# Reworking a nanobody against an NADPH-dependent FMN reductase

The surface this nanobody covers is a largely hydrophobic stretch of β-strand, flanked by helices and loops that contribute several aromatic side chains. It belongs to an NADPH-dependent FMN reductase from Gracilibacillus. All structures and binding effects here are computed rather than measured, and may be mistaken.

Target sequence: MIMNNQSFIDELLENKEYTTEPHTTWSKKIEALDGFIFVTPEYNNNIPSGLKDHIDYLGSEWHHKAAGIVSYGSTLGIAASLALRTTLANLKIAAVEPQGAFSLFNDFEHIAIFKPMEVHHKRLEELIDDVVAWSTALQSIRKSQVLA

Starting nanobody: QVQLQESGGGLVQAGGSLRLSCAASGGTFGLVYMAWFRQAPGKAREFAAGIFVSLGLTDYEDSVKGRFTISRDNAKNTMYLQMNSLKPEDTAVYYCAAAQFVIIGARHSPENYDYWGKGTQVTVSS

Predicted structure:
């Protein structure tokens, strides 16, 4: 599928004499990964337009991989994380249940000082563990589909 | 439009120190991650160090760990790179970069970054 992601594509083409080399580099980087952790703020109840552009620029490179989400904002970035989950589901990415959700007012000072705050530490460990586990499991699905 | 301006580069003897600065201006609201990339003569631009703007978490390329320290002054919208124990192989143009988001597995890729400075030369003599 060719994605019409004008802002991201225009920036790359403008800077590269309109070659596919930047697209190829991004495509190869994502394709080589088994899983992702997205770290994003919340703007207007959604993810930033730049993140959506990077996601939309690719297609099958995302499929059958796992992801975790870390969001932050004045309301923990919850609306952005929910919007991202729907996007990831359409791209056949398994977004794991644990997520980081941080307040700009409470957790940012504490995150800089207190990564020890027990509830956040445990949630981030669960996130990482699940991303690793699901990423490993989904390798089998990708291998099976190539052979089928 | 976000604009990034590097400063603090120069000539230093091996074993010496330099501190690079990257001042961000324009619509800097919404930047999530900032990084230093470096490009030695004849080589590709490569990640050196990065920092989450609001979260404060840092990341370093293995060859600079323990010698370079990235930090940020939120009041001044300025990122710093303290470079200690400099070696001739640290000679490069150092670029400041900024992004509206990061994908952890791709944060070392230049394509993750939306904005770039013009670079500052660091030269380490033996």
């Amino acid at each position: 599928m060719i994605m019409n992601n004008q802002s991201f594509i225009d920036e790359l083409l403008e800077n590269k004499e309109y070659t596919t080399e930047p697209h190829t580099t991004w495509s190869k980087k994502i394709e080589a990964l088994d899983g992702f952790i997205f770290v994003t703020p919340e703007y207007n109840n959604n993810i930033p337009s730049g993140l959506k552009d990077h996601i939309d620029y690719l297609g099958s490179e995302w499929h059958h991989k796992a992801a975790g989400i870390v969001s932050y904002g004045s309301t923990l970035g919850i609306a952005a994380s929910l919007a991202l989950r729907t996007t990831l589901a359409n791209l056949k990415i398994a977004a794991v249940e644990p997520q980081g959700a941080f307040s700009l007012f409470n957790d940012f000072e504490h995150i800089a000082i207190f990564k020890p705050m027990e509830v956040h530490h445990k949630r981030l460990e669960e996130l990482i563990d699940d991303v690793v586990a699901w990423s490993t499991a989904l390798q089998s699905i990708r291998k099976s589909q190539v052979l089928a | 439009q976000v604009q990034l301006q590097e400063s603090g580069g120069g000539l230093v003897q091996a074993g010496g120190s330099l501190r690079l600065s990257c001042a961000a201006s324009g619509g800097t609201f919404g930047l999530v991650y900032m990084a230093w990339f470096r490009q030695a003569p004849g080589k590709a631009r490569e990640f050196a160090a990065g920092i989450f703007v609001s979260l404060g978490l840092t990341d370093y390329e293995d060859s600079v760990k323990g010698r370079f320290t990235i930090s940020r002054d939120n009041a001044k919208n300025t990122m710093y790179l303290q470079m200690n124990s400099l070696k001739p192989e640290d000679t490069a143009v150092y670029y400041c970069a900024a992004a509206q988001f990061v994908i952890i597995g791709a944060r070392h890729s230049p394509e993750n970054y939306d904005y770039w400075g013009k670079g500052t030369q660091v030269t380490v003599s033996s």

Numbering runs sequentially along each chain, without an antibody scheme. The binder's CDR3 loop lies along the strand, where its Val102 and Ile104 form backbone hydrogen bonds with target Val39 and Ile37. Each variant changes the working design, meaning the best binder so far.

## Tyrosine at 101, aspartate at 105

If you put tyrosine in place of Phe101 and aspartate in place of Gly105, predicted binding drops sharply. Phe101 rests against target Gly50, Leu51 and His54, while the Gly105 backbone hydrogen-bonds to target Lys29. The variant cannot be placed reliably, perhaps because a hydroxyl or a charge is hard to accommodate there.

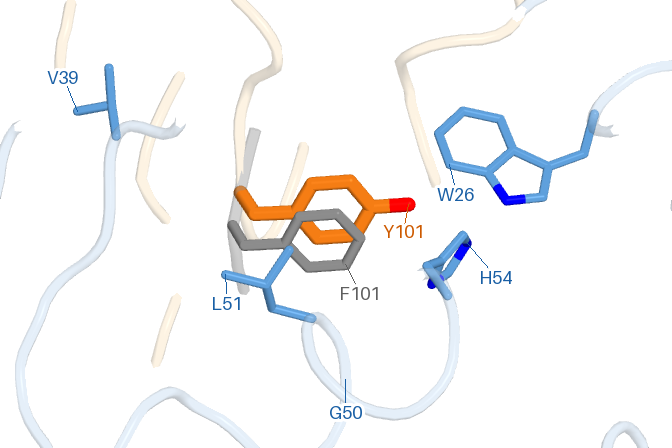
Tyrosine (orange) in place of Phe101 (gray), with target residues including Gly50, Leu51 and His54 in blue. Dashes in these pictures mark polar contacts in a single prediction; the description keeps to bonds found in a majority of the models.

## Valine at 31, aspartate at 101

With valine in place of Leu31 and aspartate in place of Phe101, the computed outcome is strongly negative against the working design. No dependable binding mode emerges. Leu31 only grazes target Tyr43, so trading the packed ring at 101 for a charge is the likelier cause.

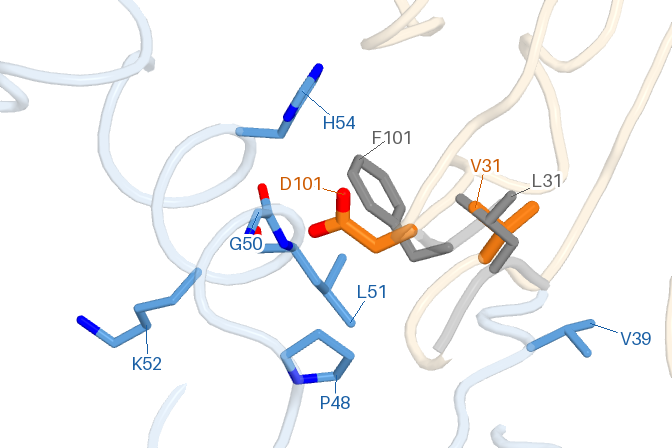
Aspartate at 101 and valine at 31, overlaid on the earlier pose with target Gly50, Leu51 and His54.

## Glutamine at 103, asparagine at 105

Compared with the working design, the binder carrying glutamine in place of Ile103 and asparagine in place of Gly105 shows a large loss of predicted affinity. Ile103 nestles among target Trp26, Phe36 and Phe38, rings that probably offer an amide little compensation for shedding water. The new contacts are uncertain, and losing glycine's flexibility may also matter.

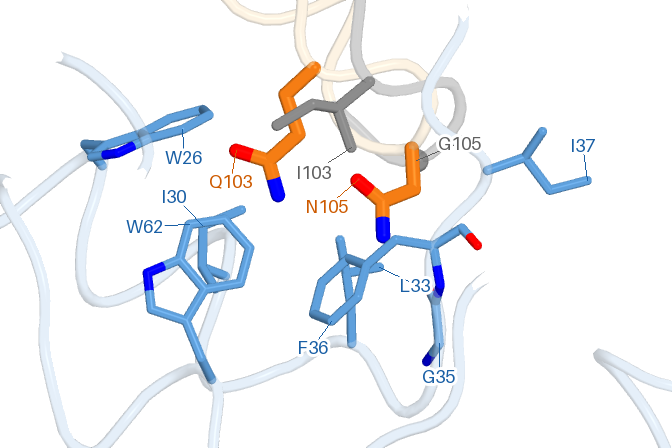
Glutamine at 103 and asparagine at 105, overlaid on the earlier pose with target Trp26 and Phe36.

## Arginine at 31, tryptophan at 57

If arginine goes in place of Leu31 and tryptophan in place of Leu57, the binder is expected to bind better. Position 31 loses its faint touch on target Tyr43, and neither new residue holds a steady contact, so the gain has no direct explanation. Elsewhere, binder Phe29 now meets Tyr43 and Gln100 hydrogen-bonds to the target Gly50 backbone, while binder Val102 stops packing against target Val39. Both changes enter the working design.

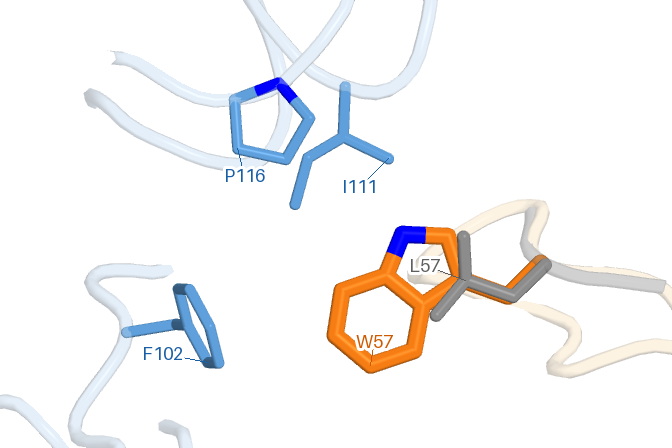
Tryptophan in place of Leu57, with target Phe102, Ile111 and Pro116.

## Isoleucine at 29, tyrosine at 100

Put isoleucine in place of Phe29 and tyrosine in place of Gln100, and modelled binding falls steeply. The variant has no trustworthy placement. It may miss the Phe29 ring against target Tyr43, or the slimmer Gln100, which lies on target Pro48 and bonds to Gly50.

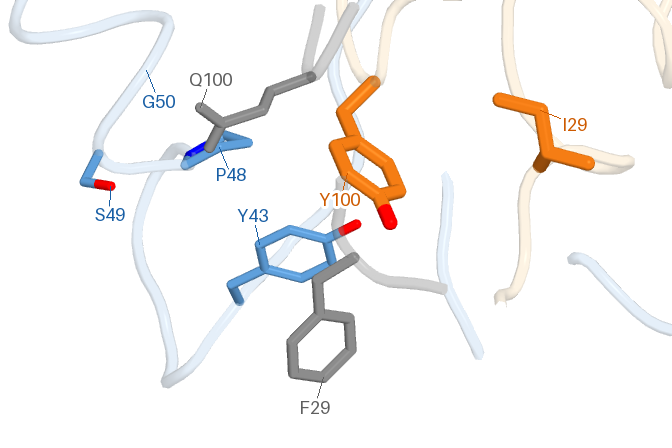
Tyrosine at 100 and isoleucine at 29, with target Tyr43, Pro48 and Gly50.

## Valine at 103, phenylalanine at 104

Computed against the working design, valine in place of Ile103 with phenylalanine in place of Ile104 is very unfavorable. Both remain hydrophobic, yet no clear pose results, suggesting that shape matters. Valine may underfill the aromatic pocket, or phenylalanine may crowd target Ile37 and Val39, where Ile104 sits.

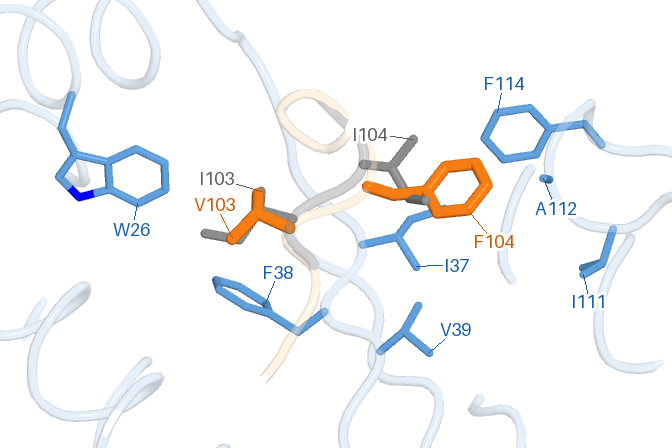
Valine at 103 and phenylalanine at 104, with target Trp26, Ile37, Phe38 and Val39.

## Tyrosine at 30, isoleucine at 55, valine at 101

The binder with tyrosine in place of Gly30, isoleucine in place of Leu55 and valine in place of Phe101 shows much lower predicted affinity than the working design. Gly30 skims target Tyr43, and Leu55 leans on target Tyr72 and Phe108. Valine probably cannot cover Phe101's patch, but without a reliable pose all three changes remain suspects.

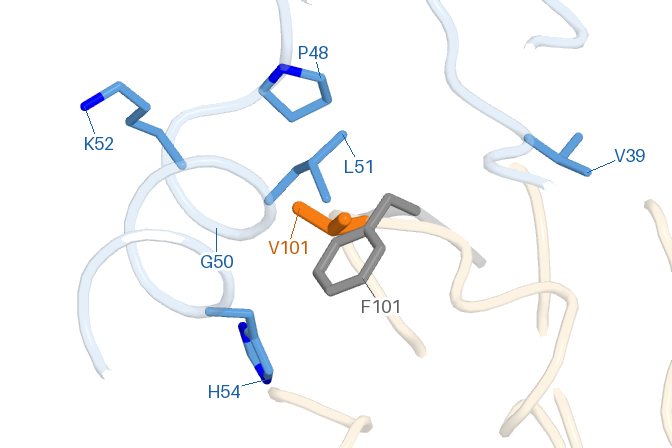
Valine in place of Phe101, overlaid on the earlier pose with target Gly50, Leu51 and His54.

## Leucine at 104 and 111, serine at 114

Given leucine in place of Ile104, leucine in place of Glu111 and serine in place of Asp114, the binder is predicted to bind worse. Both leucines preserve the old contacts, and Leu111 adds target Pro22 to Thr25 and Trp26. Serine loses aspartate's light touch on target Gly50 and His54. As the binder shifts, its Ile103 reaches target Leu51 but its Gln100 loses the bond to Gly50, which may outweigh the added packing.

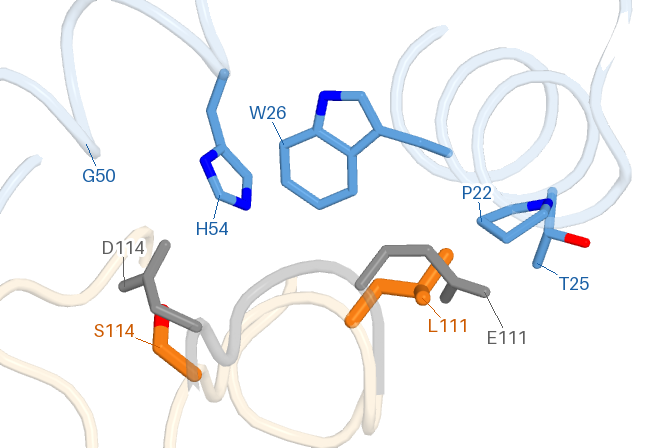
Leucine at 111 and serine at 114, with target Pro22, Trp26 and His54.

## Glutamine at 29, lysine at 103

If you introduce glutamine in place of Phe29 and lysine in place of Ile103, computed binding goes far down. The binder's position becomes uncertain. Lysine would bring a charge into the aromatic pocket, a plausible penalty, while glutamine removes the ring that meets target Tyr43.

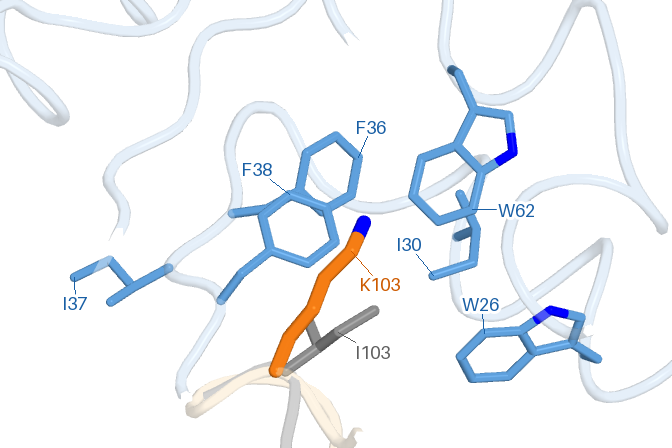
Lysine in place of Ile103, overlaid on the earlier pose with target Trp26, Phe36, Phe38 and Trp62.

## Methionine at 54, valine at 55, glutamine at 109

For methionine in place of Ser54, valine in place of Leu55 and glutamine in place of Ser109, the computed outcome is negative. Methionine engages target Phe108 more fully, valine exchanges target Tyr72 for Ile111, and glutamine reaches target Trp26 as well as Lys29. Binder Gln100 again loses its hydrogen bond, possibly part of the cost.

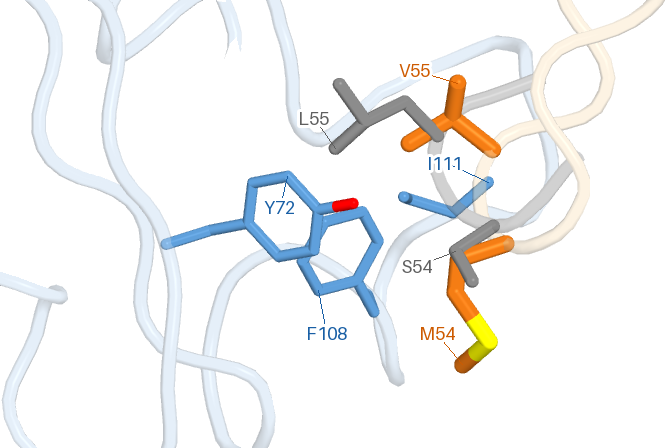
Valine at 55 and methionine at 54, with target Tyr72, Phe108 and Ile111.

## Isoleucine at 102, lysine at 103, leucine at 104

Relative to the working design, isoleucine in place of Val102, lysine in place of Ile103 and leucine in place of Ile104 bring a large predicted loss of affinity. This rewrites the segment paired with target Ile37 and Val39, and no convincing complex forms. Burying lysine among aromatic rings is again the likeliest difficulty.

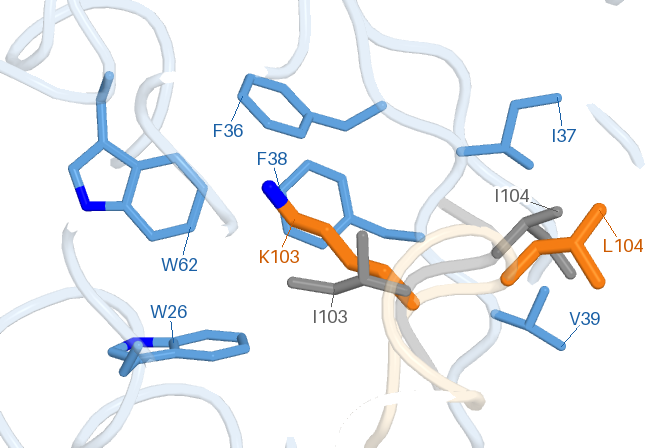
Leucine at 104 and lysine at 103, overlaid on the earlier pose with target Trp26, Ile37 and Phe38.

## Arginine at 108, leucine at 112

If arginine stands in place of His108 and leucine in place of Asn112, the binder is predicted to bind better. Position 108 has no lasting contact before or after, and 112 still only brushes target Trp26 and His54. Binder Ser109 even loses its packing against target Lys29, so the contacts do not explain the gain. Both changes are carried forward.

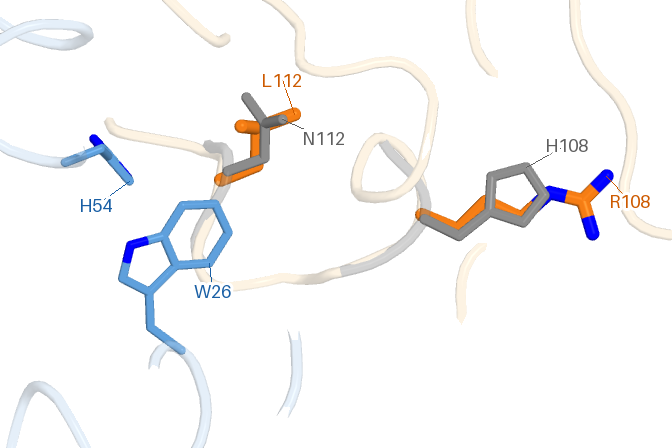
Leucine at 112 and arginine at 108, with target Trp26 and His54.

## Leucine at 101, aspartate at 102

Use leucine in place of Phe101 and aspartate in place of Val102, and expected binding drops greatly. The modelled arrangement is unreliable. Leucine lacks the flat face that phenylalanine offers target Gly50, Leu51 and His54, and aspartate may disturb the backbone pairing with target Val39.

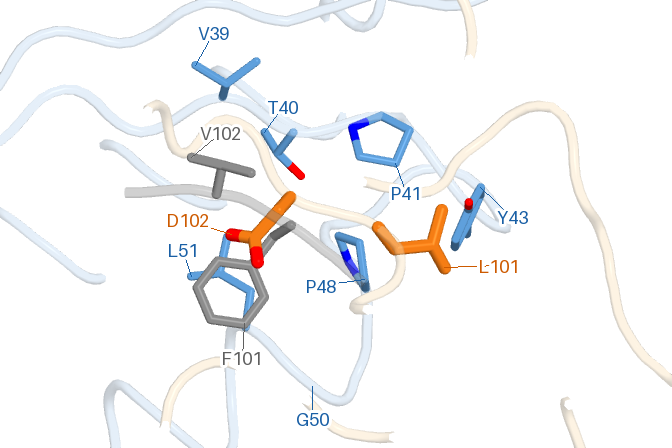
Leucine at 101 and aspartate at 102, overlaid on the earlier pose with target Val39, Gly50 and Leu51.

## Phenylalanine at 102, aspartate at 103

Against the working design, phenylalanine in place of Val102 with aspartate in place of Ile103 computes as strongly negative for binding. No settled pose appears. A carboxylate probably suits Ile103's aromatic pocket poorly, and the added ring may obstruct pairing with target Val39.

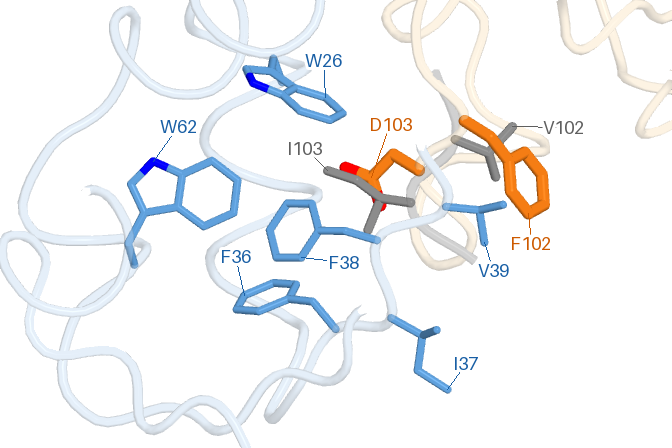
Aspartate at 103 and phenylalanine at 102, overlaid on the earlier pose with target Trp26, Phe38 and Val39.

## Leucine at 32, 104 and 106

Compared with the working design, the binder carrying leucine in place of each of Val32, Ile104 and Ala106 shows a gain in predicted affinity. Leu104 keeps the strand contacts and adds target Leu12, while Leu106 reaches target Leu33 as well as Trp26 and Lys29. Position 32 leaves target Pro41 and only grazes Tyr43.

The pose shifts, bringing binder Arg31 against target Pro41 and Tyr43, with a hydrogen bond to the Glu42 backbone. Binder Phe29, Gly105 and Glu111 lose contacts with target Tyr43, Lys29 and Thr25, respectively. Fuller hydrophobic packing may explain the gain, but no change is isolated, and Leu104 also appears in two unfavorable variants. All three are kept.

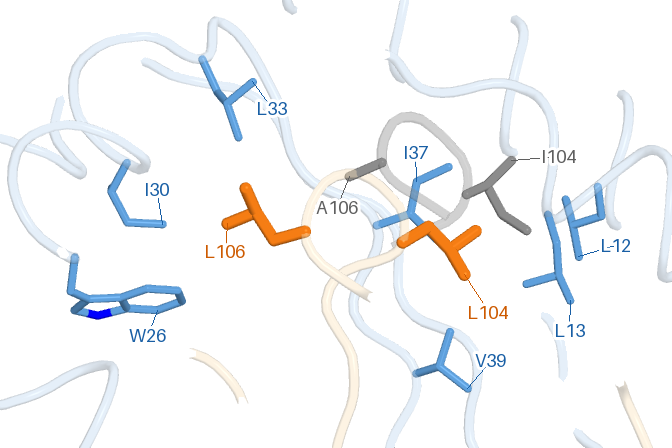
Leucines at 104 and 106, with target Leu12, Trp26, Leu33 and Ile37.

## Methionine at 101, serine at 104

With methionine in place of Phe101 and serine in place of Leu104, the binder is expected to bind far worse. Its placement is unresolved. Flexible methionine may poorly replace the ring against target Thr40, Gly50, Leu51 and His54, while serine seems too small and polar for target Leu12, Ile37 and Val39.

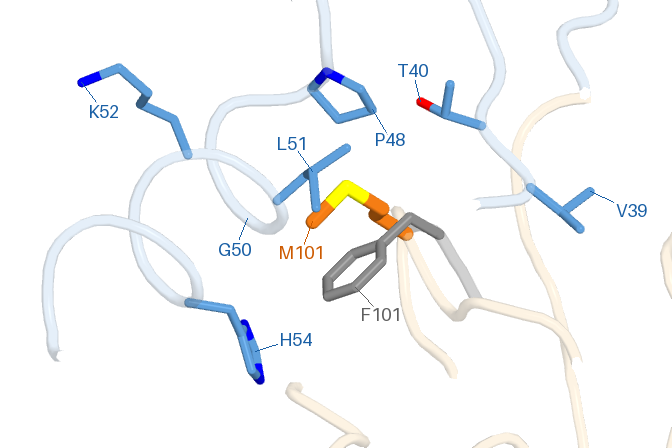
Methionine in place of Phe101, overlaid on the earlier pose with target Thr40, Leu51 and His54.

## The resulting design and what the predictions favor

The best design carries Arg31, Leu32, Trp57, Leu104, Leu106, Arg108 and Leu112. It is predicted to bind far better than the start, with a confidently modelled interface.

Final sequence: QVQLQESGGGLVQAGGSLRLSCAASGGTFGRLYMAWFRQAPGKAREFAAGIFVSLGWTDYEDSVKGRFTISRDNAKNTMYLQMNSLKPEDTAVYYCAAAQFVILGLRRSPELYDYWGKGTQVTVSS

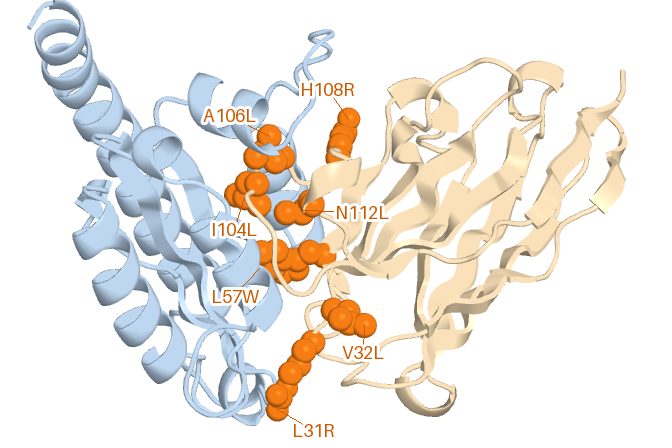
The final complex, with the target pale blue, the binder pale orange and side chains that differ from the start as orange spheres.

The predictions favor a CDR3 that pairs with the target strand through binder positions 102 and 104 and presents closely fitting hydrophobic side chains. That means phenylalanine at 101 against target Gly50, Leu51 and His54, valine at 102, isoleucine at 103 in the aromatic pocket, and leucine or isoleucine at 104. Leucine at 106 extends this surface.

Around that core, the favored binder sets Arg31 against target Pro41 and Tyr43, Leu55 against target Tyr72 and, in the final model, Trp57 against target Ile9 and Phe102. Its Gln100 keeps the hydrogen bond to target Gly50.

The predictions argue against charged or polar side chains at binder positions 101 to 104, and against assuming that any hydrophobic residue will do. Every variant replacing Phe101 or Ile103 fares far worse, although each also carries other changes.